# Side-chain changes in a minibinder for a cation transporter

The target was a cation transporter from Saccharospirillum salsuginis.

Target sequence: MEEKVMSTHHRPGVCAKHRVVRRLNLAPCDHHLRDAALSEIDALIGIDDVSFDDVKQRLTLAYDATRLDIDRLIDILEAHQVPLHNSTWENAKRSYYEFVDDNIKDSSQRPPWSCH

Starting binder sequence: SEEELARLRRIIEAMVRAYEREFRKDLTEEEREALEHLLENIDEYSPEELRRLMDRLARAFEIDYEDDRREMAAFILEQLRELEEFARRRRRRQ

This is the structural model for those sequences.
């Protein structure tokens, strides 16, 4: 039984099986603060990609959810005084991301020999 | 699993309320009533139906709806129609 896998190279510390992608809308802030926060995030073990769309003010983050989670990444943004866009939509998005992160972490802690 | 189901319901409720707030002027009265019916009857849907709905609604977070508001509204309303279709079929089996 052979698994068909698109051959991609992820950063060290990222397992493709646990990789998630998140999109966060940021509120206006000094781009120097944003750049500093993104540089810190980009250096984390478990991060695979960090990109920012200047037009939409949208941050895209790809990471291994067994090593990182959205709340930790948001904490880094807040520590650098980089605010998220505040809306009920963005809050719902964060709750969904947290749920998925938690499920991936819970699943990864099960015995590996249980594969049914 | 009861705890997971309760959390799933809360996430879906948050998504639907956020959708209603964001697209209030884009919804017809009939569409608004459909959203309210879901919220009032959230406990009557199976975990499978709710998990499917949540995953489908979450796809909206990956699309830039500022440029495609009508497309997002149509997508979300289609997910509600599919939910009701699955639930109606399940109720007929009972």
């Amino acid at each position: 039984m052979e698994e068909k896998v698109m051959s991609t190279h992820h950063r060290p510390g990222v397992c493709a099986k646990h990789r998630v992608v998140r999109r966060l809308n940021l509120a206006p802030c000094d781009h120097h603060l944003r750049d500093a926060a993104l540089s810190e995030i980009d250096a984390l073990i478990g991060i695979d990609d960090v990109s920012f769309d200047d037009v939409k003010q949208r941050l895209t983050l790809a990471y291994d959810a067994t090593r990182l989670d959205i709340d930790r990444l948001i904490d880094i943004l807040e520590a650098h005084q980089v605010p998220l866009h505040n809306s009920t939509w963005e809050n719902a998005k964060r709750s969904y991301y947290e749920f998925v992160d938690d499920n991936i972490k819970d699943s990864s802690q099960r015995p590996p020999w249980s594969c049914h | 699993s009861e705890e997971e189901l309760a959390r799933l319901r809360r996430i879906i409720e948050a998504m639907v309320r956020a959708y209603e707030r964001e697209f209030r002027k884009d919804l017809t009265e009939e569409e608004r009533e459909a959203l309210e019916h879901l919220l009032e009857n959230i406990d009557e849907y199976s975990p499978e139906e709710l998990r499917r709905l949540m995953d489908r609604l979450a796809r909206a977070f990956e699309i830039d709806y500022e440029d495609d508001r009508r497309e997002m509204a149509a997508f979300i309303l289609e997910q509600l129609r599919e939910l009701e279709e699955f639930a109606r079929r399940r109720r007929r089996r009972q």

Every structure and binding effect described here was predicted by computation, and none was measured.

## Asp64→Pro

Asp64→Pro left predicted binding essentially unchanged. From a binder loop, Asp64 had formed salt bridges with the target's Lys56 and Arg58. Proline, which has no charge, kept only a contact with Lys56, and the binder's Phe61 lost touch with target Ala92. The salt bridges apparently contributed little, as is common for ion pairs exposed to water. The starting design remained the parent sequence.

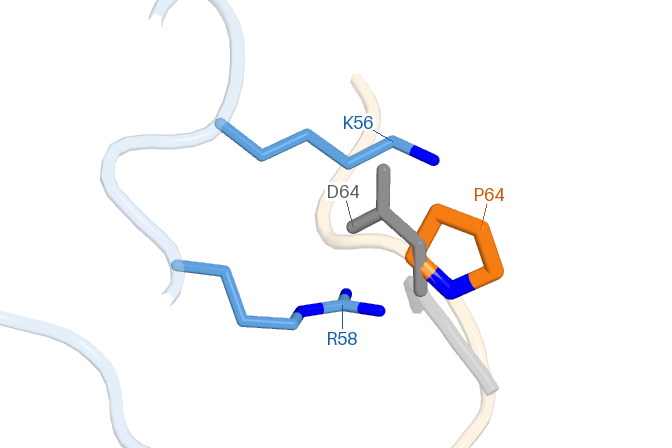
Asp64→Pro beside target Lys56 and Arg58, with the old side chain in gray, the new one in orange and the target's residues in blue. Each close-up shows one of several predicted models, with close polar atoms joined by dashes; some don't hold up in repeat predictions, and the text doesn't count them.

## Phe61→Tyr

Phe61→Tyr brought a large predicted loss. In the binder's third helix, Phe61 had nestled among the target's Trp89, Ala92, Lys93 and Tyr96. Tyrosine adds only a hydroxyl, yet the mutant could not be placed reliably on the target. The site may lack either room for that group or a hydrogen-bond partner to compensate for its burial. Phenylalanine was retained.

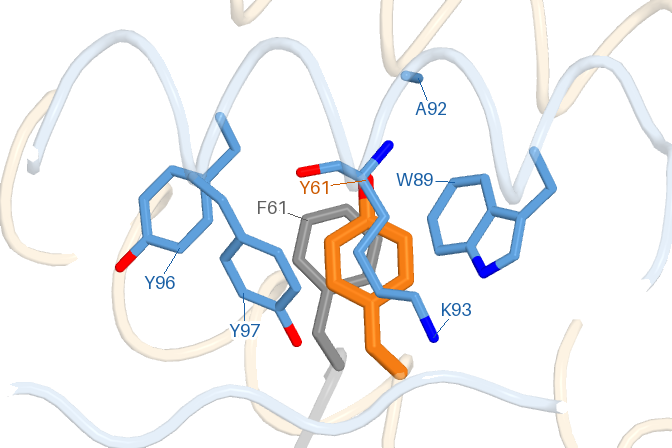
Phe61→Tyr with target Trp89, Ala92, Lys93, Tyr96 and Tyr97.

## Glu4→Leu/Met15→Gln/Phe61→Ala/Glu62→Asn

This mutant was predicted to destabilize the complex severely and was set aside. In the parent sequence, Glu4 and Met15 of the first helix rested against target Phe99 and Tyr96, respectively, while Glu62 grazed target Arg23. No dependable binding arrangement emerged for the mutant. Removing the Phe61 ring and making position 15 polar could both have eroded the hydrophobic interface, but the changes were not separated.

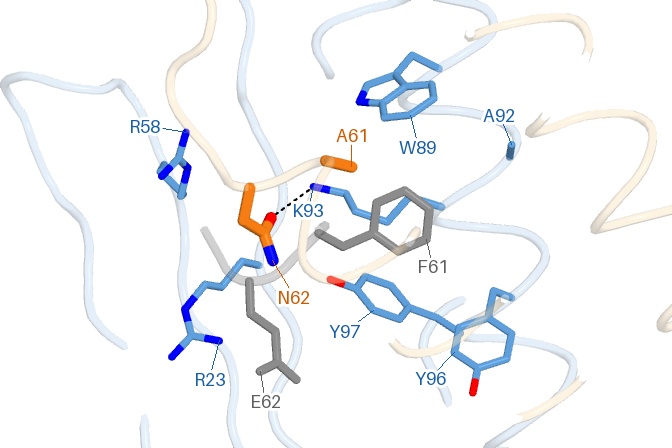
Phe61→Ala and Glu62→Asn with target Arg23, Arg58, Trp89, Lys93 and Tyr96.

## Arg7→Lys/Tyr19→Glu/Ala58→Asp/Phe61→Ile

A large predicted loss also followed these changes, which were dropped. The binder's Arg7 had lain against target Phe99 and paired with Asp102, its Tyr19 had brushed target Trp89, and its Ala58 had met target Tyr96. The mutant's position on the target was uncertain. Carboxylates beside aromatic rings and a branched side chain in place of the flat Phe61 were all plausible liabilities.

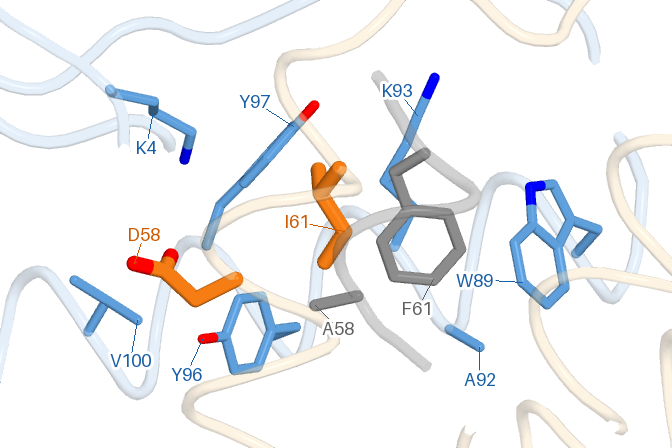
Phe61→Ile and Ala58→Asp with target Trp89, Ala92, Lys93, Tyr96 and Tyr97.

## Leu5→Ala/Met54→Ala

Leu5→Ala/Met54→Ala produced a predicted gain and became the parent sequence. Position 5 had no lasting target contact in either form. In the third helix, Met54 had reached target Tyr96 and Phe99, whereas alanine met only Tyr96. The binder's Glu62 settled against target Arg23, and its Phe61 drew away from target Ala92 and Tyr96. A shorter side chain at 54 may have let the helix seat better, although alanine's preference for helices could have helped at either position.

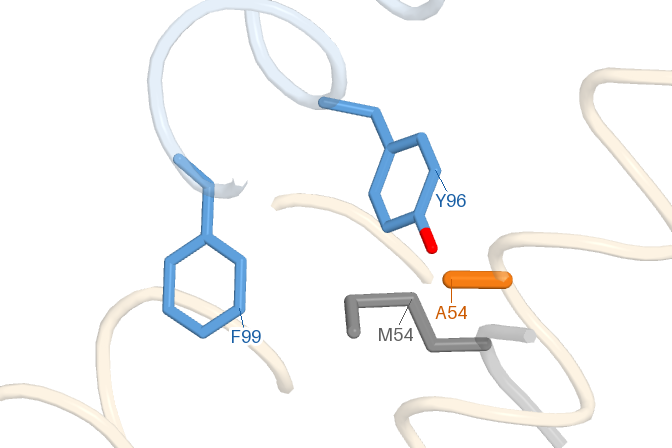
Met54→Ala with target Tyr96 and Phe99.

## Glu4→Thr/Leu8→Tyr/Met15→Val/Leu57→Ser

The prediction for this mutant was a heavy loss, and the parent sequence stood. Glu4 had sat near the like charge of target Asp106, Leu8 against target Phe99, Met15 against target Tyr96, and Leu57 at the fringe of target Trp89. The mutant had no trustworthy docked structure. Any relief of charge repulsion was perhaps outweighed by disturbed packing, or by the weaker helix-forming tendencies of threonine, valine and serine.

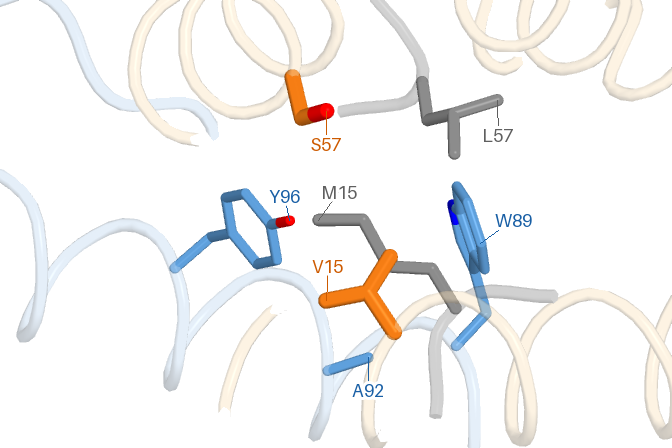
Met15→Val and Leu57→Ser with target Trp89, Ala92 and Tyr96.

## Leu8→Ile/Ala18→Val

Leu8→Ile/Ala18→Val was predicted to destabilize the complex greatly, and neither change was kept. Ile8 preserved leucine's contact with target Phe99 and also reached Tyr96, while Val18 met target Thr88 and Trp89 just as alanine had. These contacts did not explain the loss. Both new side chains branch at the β-carbon, which may have strained the first helix or its fit to the target.

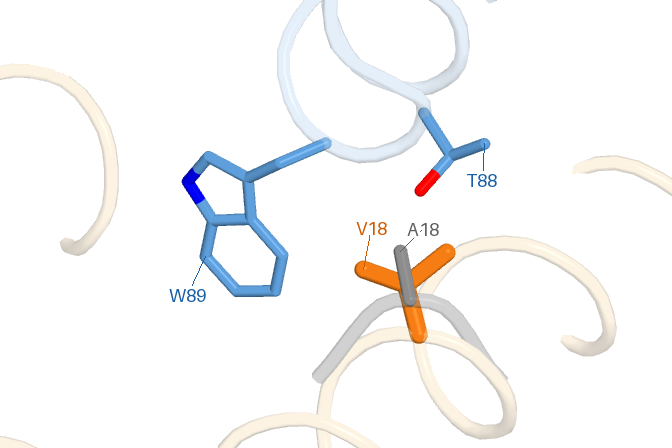
Ala18→Val with target Thr88 and Trp89.

## Asp55→Leu

Asp55→Leu gave a predicted loss and was not adopted. The aspartate, in the third helix, had lightly touched target Tyr96. Leucine instead found target Phe99, and the binder shifted. Its Phe23 gained contact with target Trp89 and its Phe61 with target Tyr96, while its Ala54 left Tyr96. The new hydrophobic contacts seem to have come at the price of a poorer overall fit.

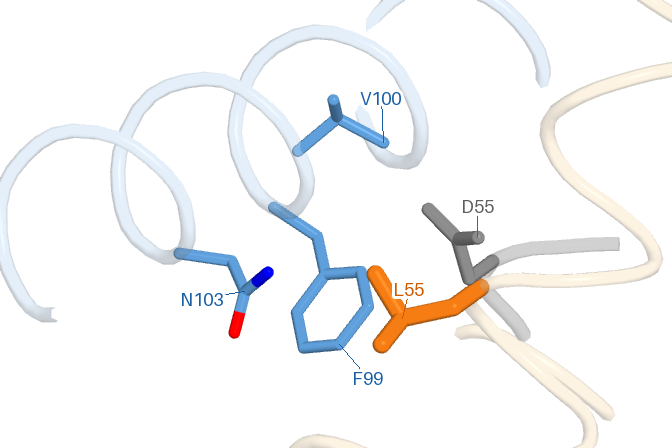
Asp55→Leu with target Phe99, Val100 and Asn103, the old binder superimposed on the new pose.

## Ile11→Thr/Glu62→Arg

Predicted binding fell sharply with Ile11→Thr/Glu62→Arg, which was discarded. In the first helix, Ile11 had fitted against target Ser95, Tyr96 and Phe99. Glu62 had formed a salt bridge with target Arg23 and a backbone hydrogen bond with target Arg58. No credible complex was obtained for the mutant. Threonine offered less nonpolar surface to the aromatic rings, and arginine brought positive charge to a positive patch, so either could have been responsible.

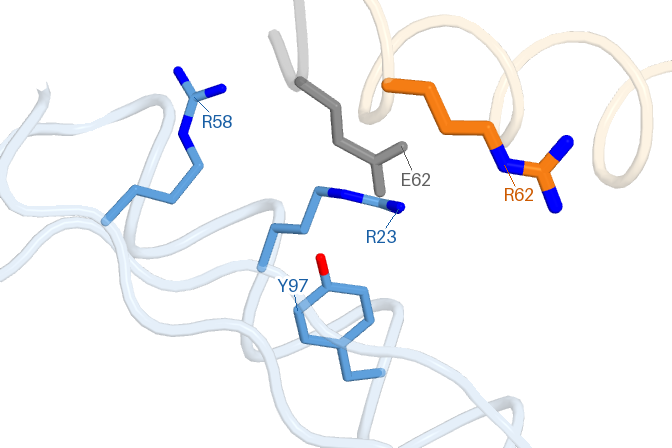
Glu62→Arg with target Arg23, Arg58 and Tyr97.

## Ile63→Gly

Ile63→Gly was predicted to stabilize the complex and was carried forward in the parent sequence. Ile63, in the loop after the third helix, had only skimmed target Arg58, and glycine made no persistent target contact. The gain therefore had no evident source at the interface. Glycine can adopt backbone angles unfavorable to isoleucine and may have eased the turn out of the helix.

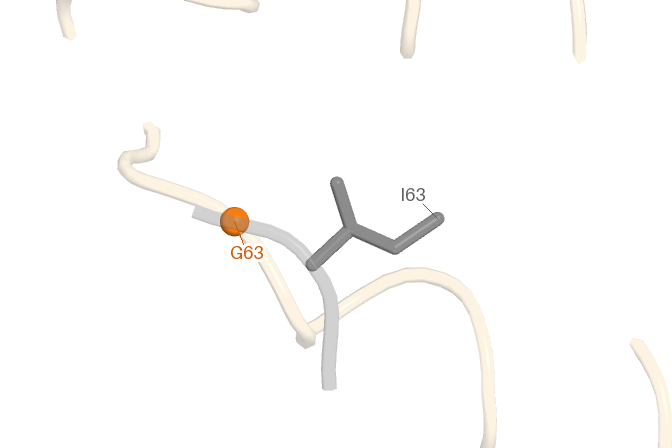
Ile63→Gly, with the old binder superimposed on the new pose and no target residue near enough to be drawn.

## Arg7→Gln

Arg7→Gln resulted in a predicted loss, so arginine stayed. Glutamine still lay against target Phe99 but could not reproduce the salt bridge to Asp102. Because the ring contact survived, the missing charge was the likeliest cause. This ion pair on the first helix appeared to matter more than those Asp64 had made from its loop.

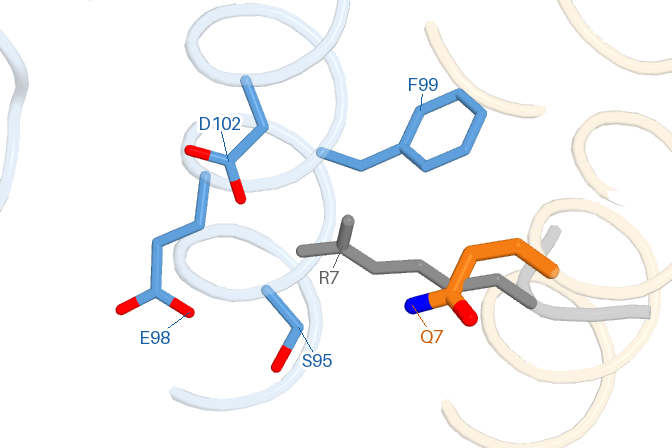
Arg7→Gln with target Ser95, Glu98, Phe99 and Asp102.

## Glu4→Ala/Arg7→Gln/Pro47→Ala/Gln79→Asn

Together these changes caused a large predicted loss and were rejected. The salt bridge to target Asp102 again disappeared, while binder positions 4 and 7 both remained against target Phe99. Positions 47 and 79, in the third and fourth helices, stayed clear of the target. The loss exceeded that of Arg7→Gln alone, implicating the accompanying changes, but the contacts did not reveal which.

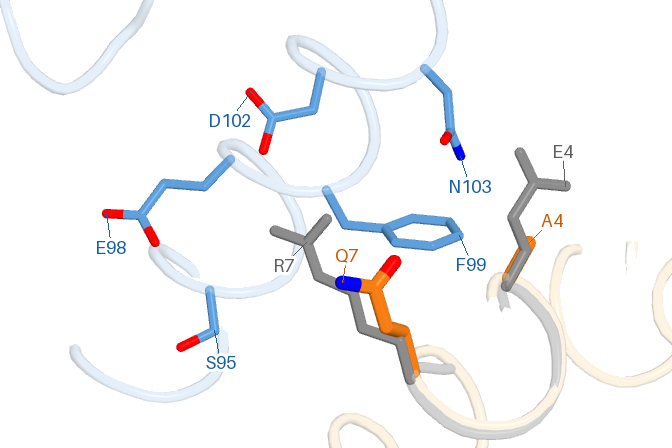
Arg7→Gln and Glu4→Ala with target Glu98, Phe99, Asp102 and Asn103.

## Leu8→Met/Ile11→Val/Arg59→Ser/Ile76→Val

This combination was predicted to destabilize the complex markedly and was not pursued. Met8 kept target Phe99 but lost Tyr96, which Leu8 touched in the current parent sequence, and Val11 gave up target Ser95. Ser59 removed a positive charge near target Arg23, and position 76 remained outside the interface.

The binder moved, gaining a hydrogen bond from Asp55 to target Tyr96. However, its Glu4 left target Phe99, and its Glu62 lost both the salt bridge to target Arg23 and the backbone hydrogen bond to target Arg58. The damage seemed to be spread over both contacting helices.

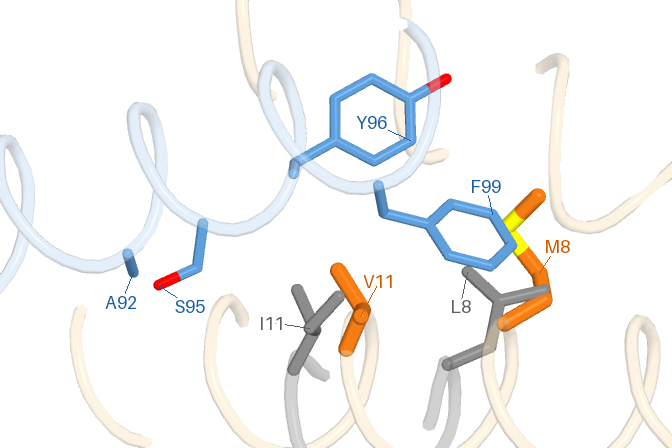
Ile11→Val and Leu8→Met with target Ala92, Ser95, Tyr96 and Phe99.

## Ala58→Gly

Ala58→Gly led to a large predicted loss, and alanine was kept. Its methyl group had made glancing contacts with target Trp89, Lys93 and Tyr96, none of which glycine maintained. Other binder–target contacts vanished too: Ile11 with Ser95, Met15 with Ala92, and Asp55 with Tyr96.

The binder's Glu66 gained a salt bridge to target Arg58 and a hydrogen bond to Trp89, and its Asp67 paired with target Lys56, but these did not compensate. The methyl probably served as a small spacer, and glycine may also have loosened the third helix.

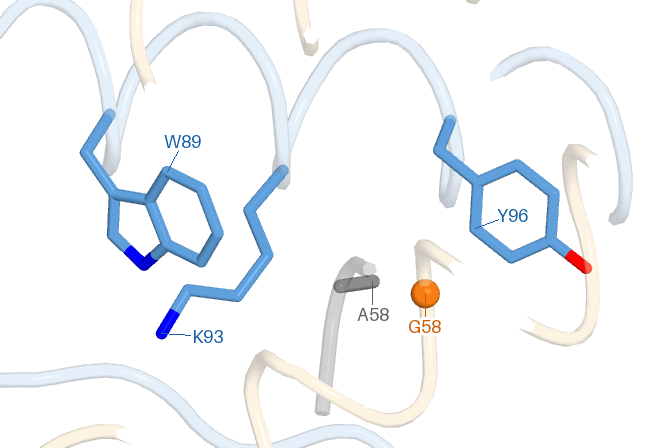
Ala58→Gly with target Trp89, Lys93 and Tyr96.

## Ile11→Val/Arg59→Ser

The predicted loss for Ile11→Val/Arg59→Ser was again large, leaving the parent sequence in place. Valine, one carbon shorter, held target Ser95 and Tyr96 but no longer reached Phe99. Ser59 made no lasting contact where arginine had approached target Arg23, and the binder's Asp55 gained hydrogen bonding to target Tyr96. Poorer coverage of the aromatic surface was a reasonable explanation, though serine could also have weakened the third helix.

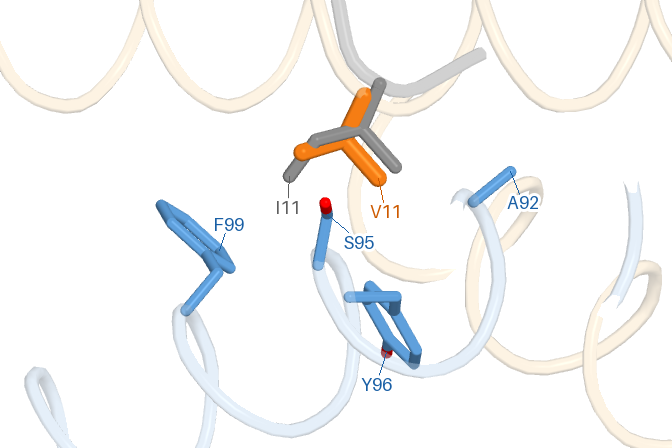
Ile11→Val with target Ala92, Ser95, Tyr96 and Phe99.

## Met15→Ile/Arg59→Ser

Met15→Ile/Arg59→Ser was predicted to destabilize the complex strongly and was likewise dropped. The flexible Met15 had spanned target Trp89, Ala92 and Tyr96, whereas isoleucine reached only Trp89. Ser59 again stood apart from the target. The binder's Asp55 left target Tyr96, and its Glu62 lost its bonds to target Arg23 and Arg58.

New polar links, from binder Glu22 to target Thr88 and from binder Glu66 to target Asn25 and Arg58, were insufficient. Every mutant carrying Arg59→Ser fared badly, but each also altered the first helix, so the cause remained unresolved.

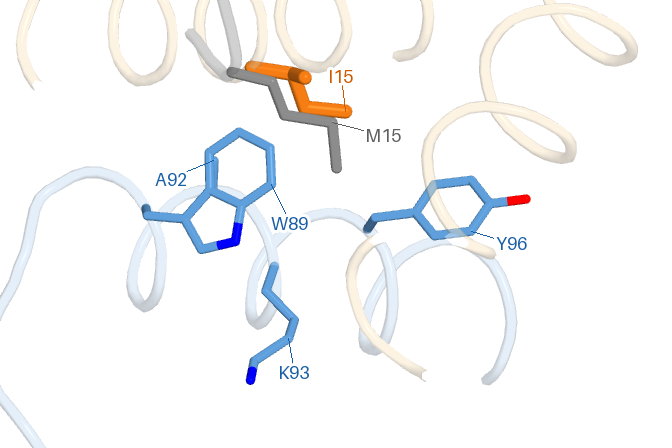
Met15→Ile with target Trp89, Ala92, Lys93 and Tyr96.

## Arg21→Glu/Glu22→Arg/Leu39→Glu/Met72→Leu

This mutant yielded a predicted gain, and all its changes were adopted. In the first helix, Glu21 formed a hydrogen bond with target Thr88, which arginine had merely brushed. Arg22 lay against target Trp89, where glutamate had made no lasting contact. Arginine's long, flat-ended side chain is well suited to an indole ring. Positions 39 and 72, in the second and fourth helices, were not in steady contact with the target before or after.

The binder also gained a hydrogen bond from Asp55 to target Tyr96, a backbone hydrogen bond from Phe61 to target Trp89, and a salt bridge from Glu66 to target Arg58, while its Met15 lost target Ala92. Closer engagement around Trp89 may explain the gain, but no single change could be credited.

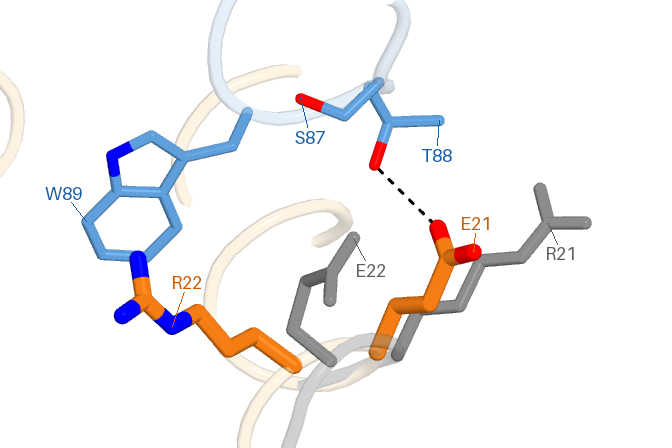
Arg21→Glu and Glu22→Arg with target Ser87, Thr88 and Trp89.

## What the predictions favor

The last mutant was the best design overall, with a confidently modelled interface and a large predicted gain over the start. It carried Leu5→Ala/Arg21→Glu/Glu22→Arg/Leu39→Glu/Met54→Ala/Ile63→Gly/Met72→Leu.

Final binder sequence: SEEEAARLRRIIEAMVRAYEERFRKDLTEEEREALEHLEENIDEYSPEELRRLADRLARAFEGDYEDDRRELAAFILEQLRELEEFARRRRRRQ

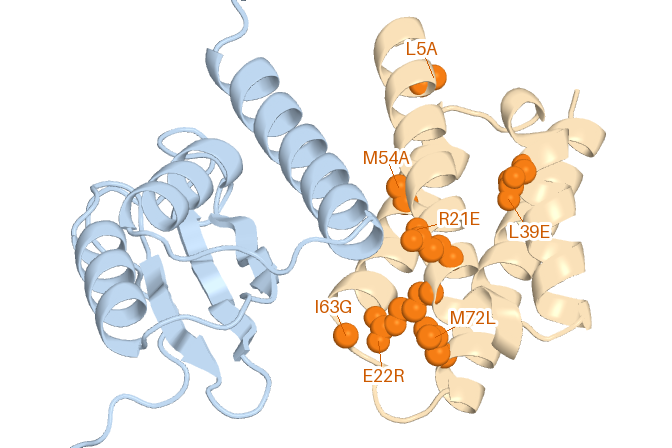
The final complex, with the target in pale blue, the binder in pale orange and the side chains that differ from the start as orange spheres.

The predictions favored close, largely nonpolar coverage of the target's helical face bearing Trp89, Tyr96 and Phe99. The binder's first helix supplied Leu8, Ile11 and Met15 toward Phe99 and Tyr96, and Ala18, Tyr19, Arg22 and Phe23 around Trp89. Its third helix supplied small alanines at 54 and 58 against Tyr96, and Phe61 against Trp89 and Lys93. Single changes supported an unsubstituted phenyl ring at 61 and a methyl group at 58. Evidence for the other nonpolar positions came from combined changes.

Around this center, the favored binder placed Arg7 opposite target Asp102, acidic Glu62 and Glu66 opposite the target's Arg23, Lys56 and Arg58, and hydrogen-bonding groups at 21 and 55 beside target Thr88 and Tyr96. Glycine suited the loop at 63.

The predictions argued against tyrosine at binder position 61, glycine at 58, leucine at 55 and loss of the positive charge at 7. Less directly, they disfavored polar or β-branched replacements in the first helix's nonpolar face. Added contacts alone were a poor guide, since new salt bridges in the loop did not rescue mutants that had lost packing against the target helix.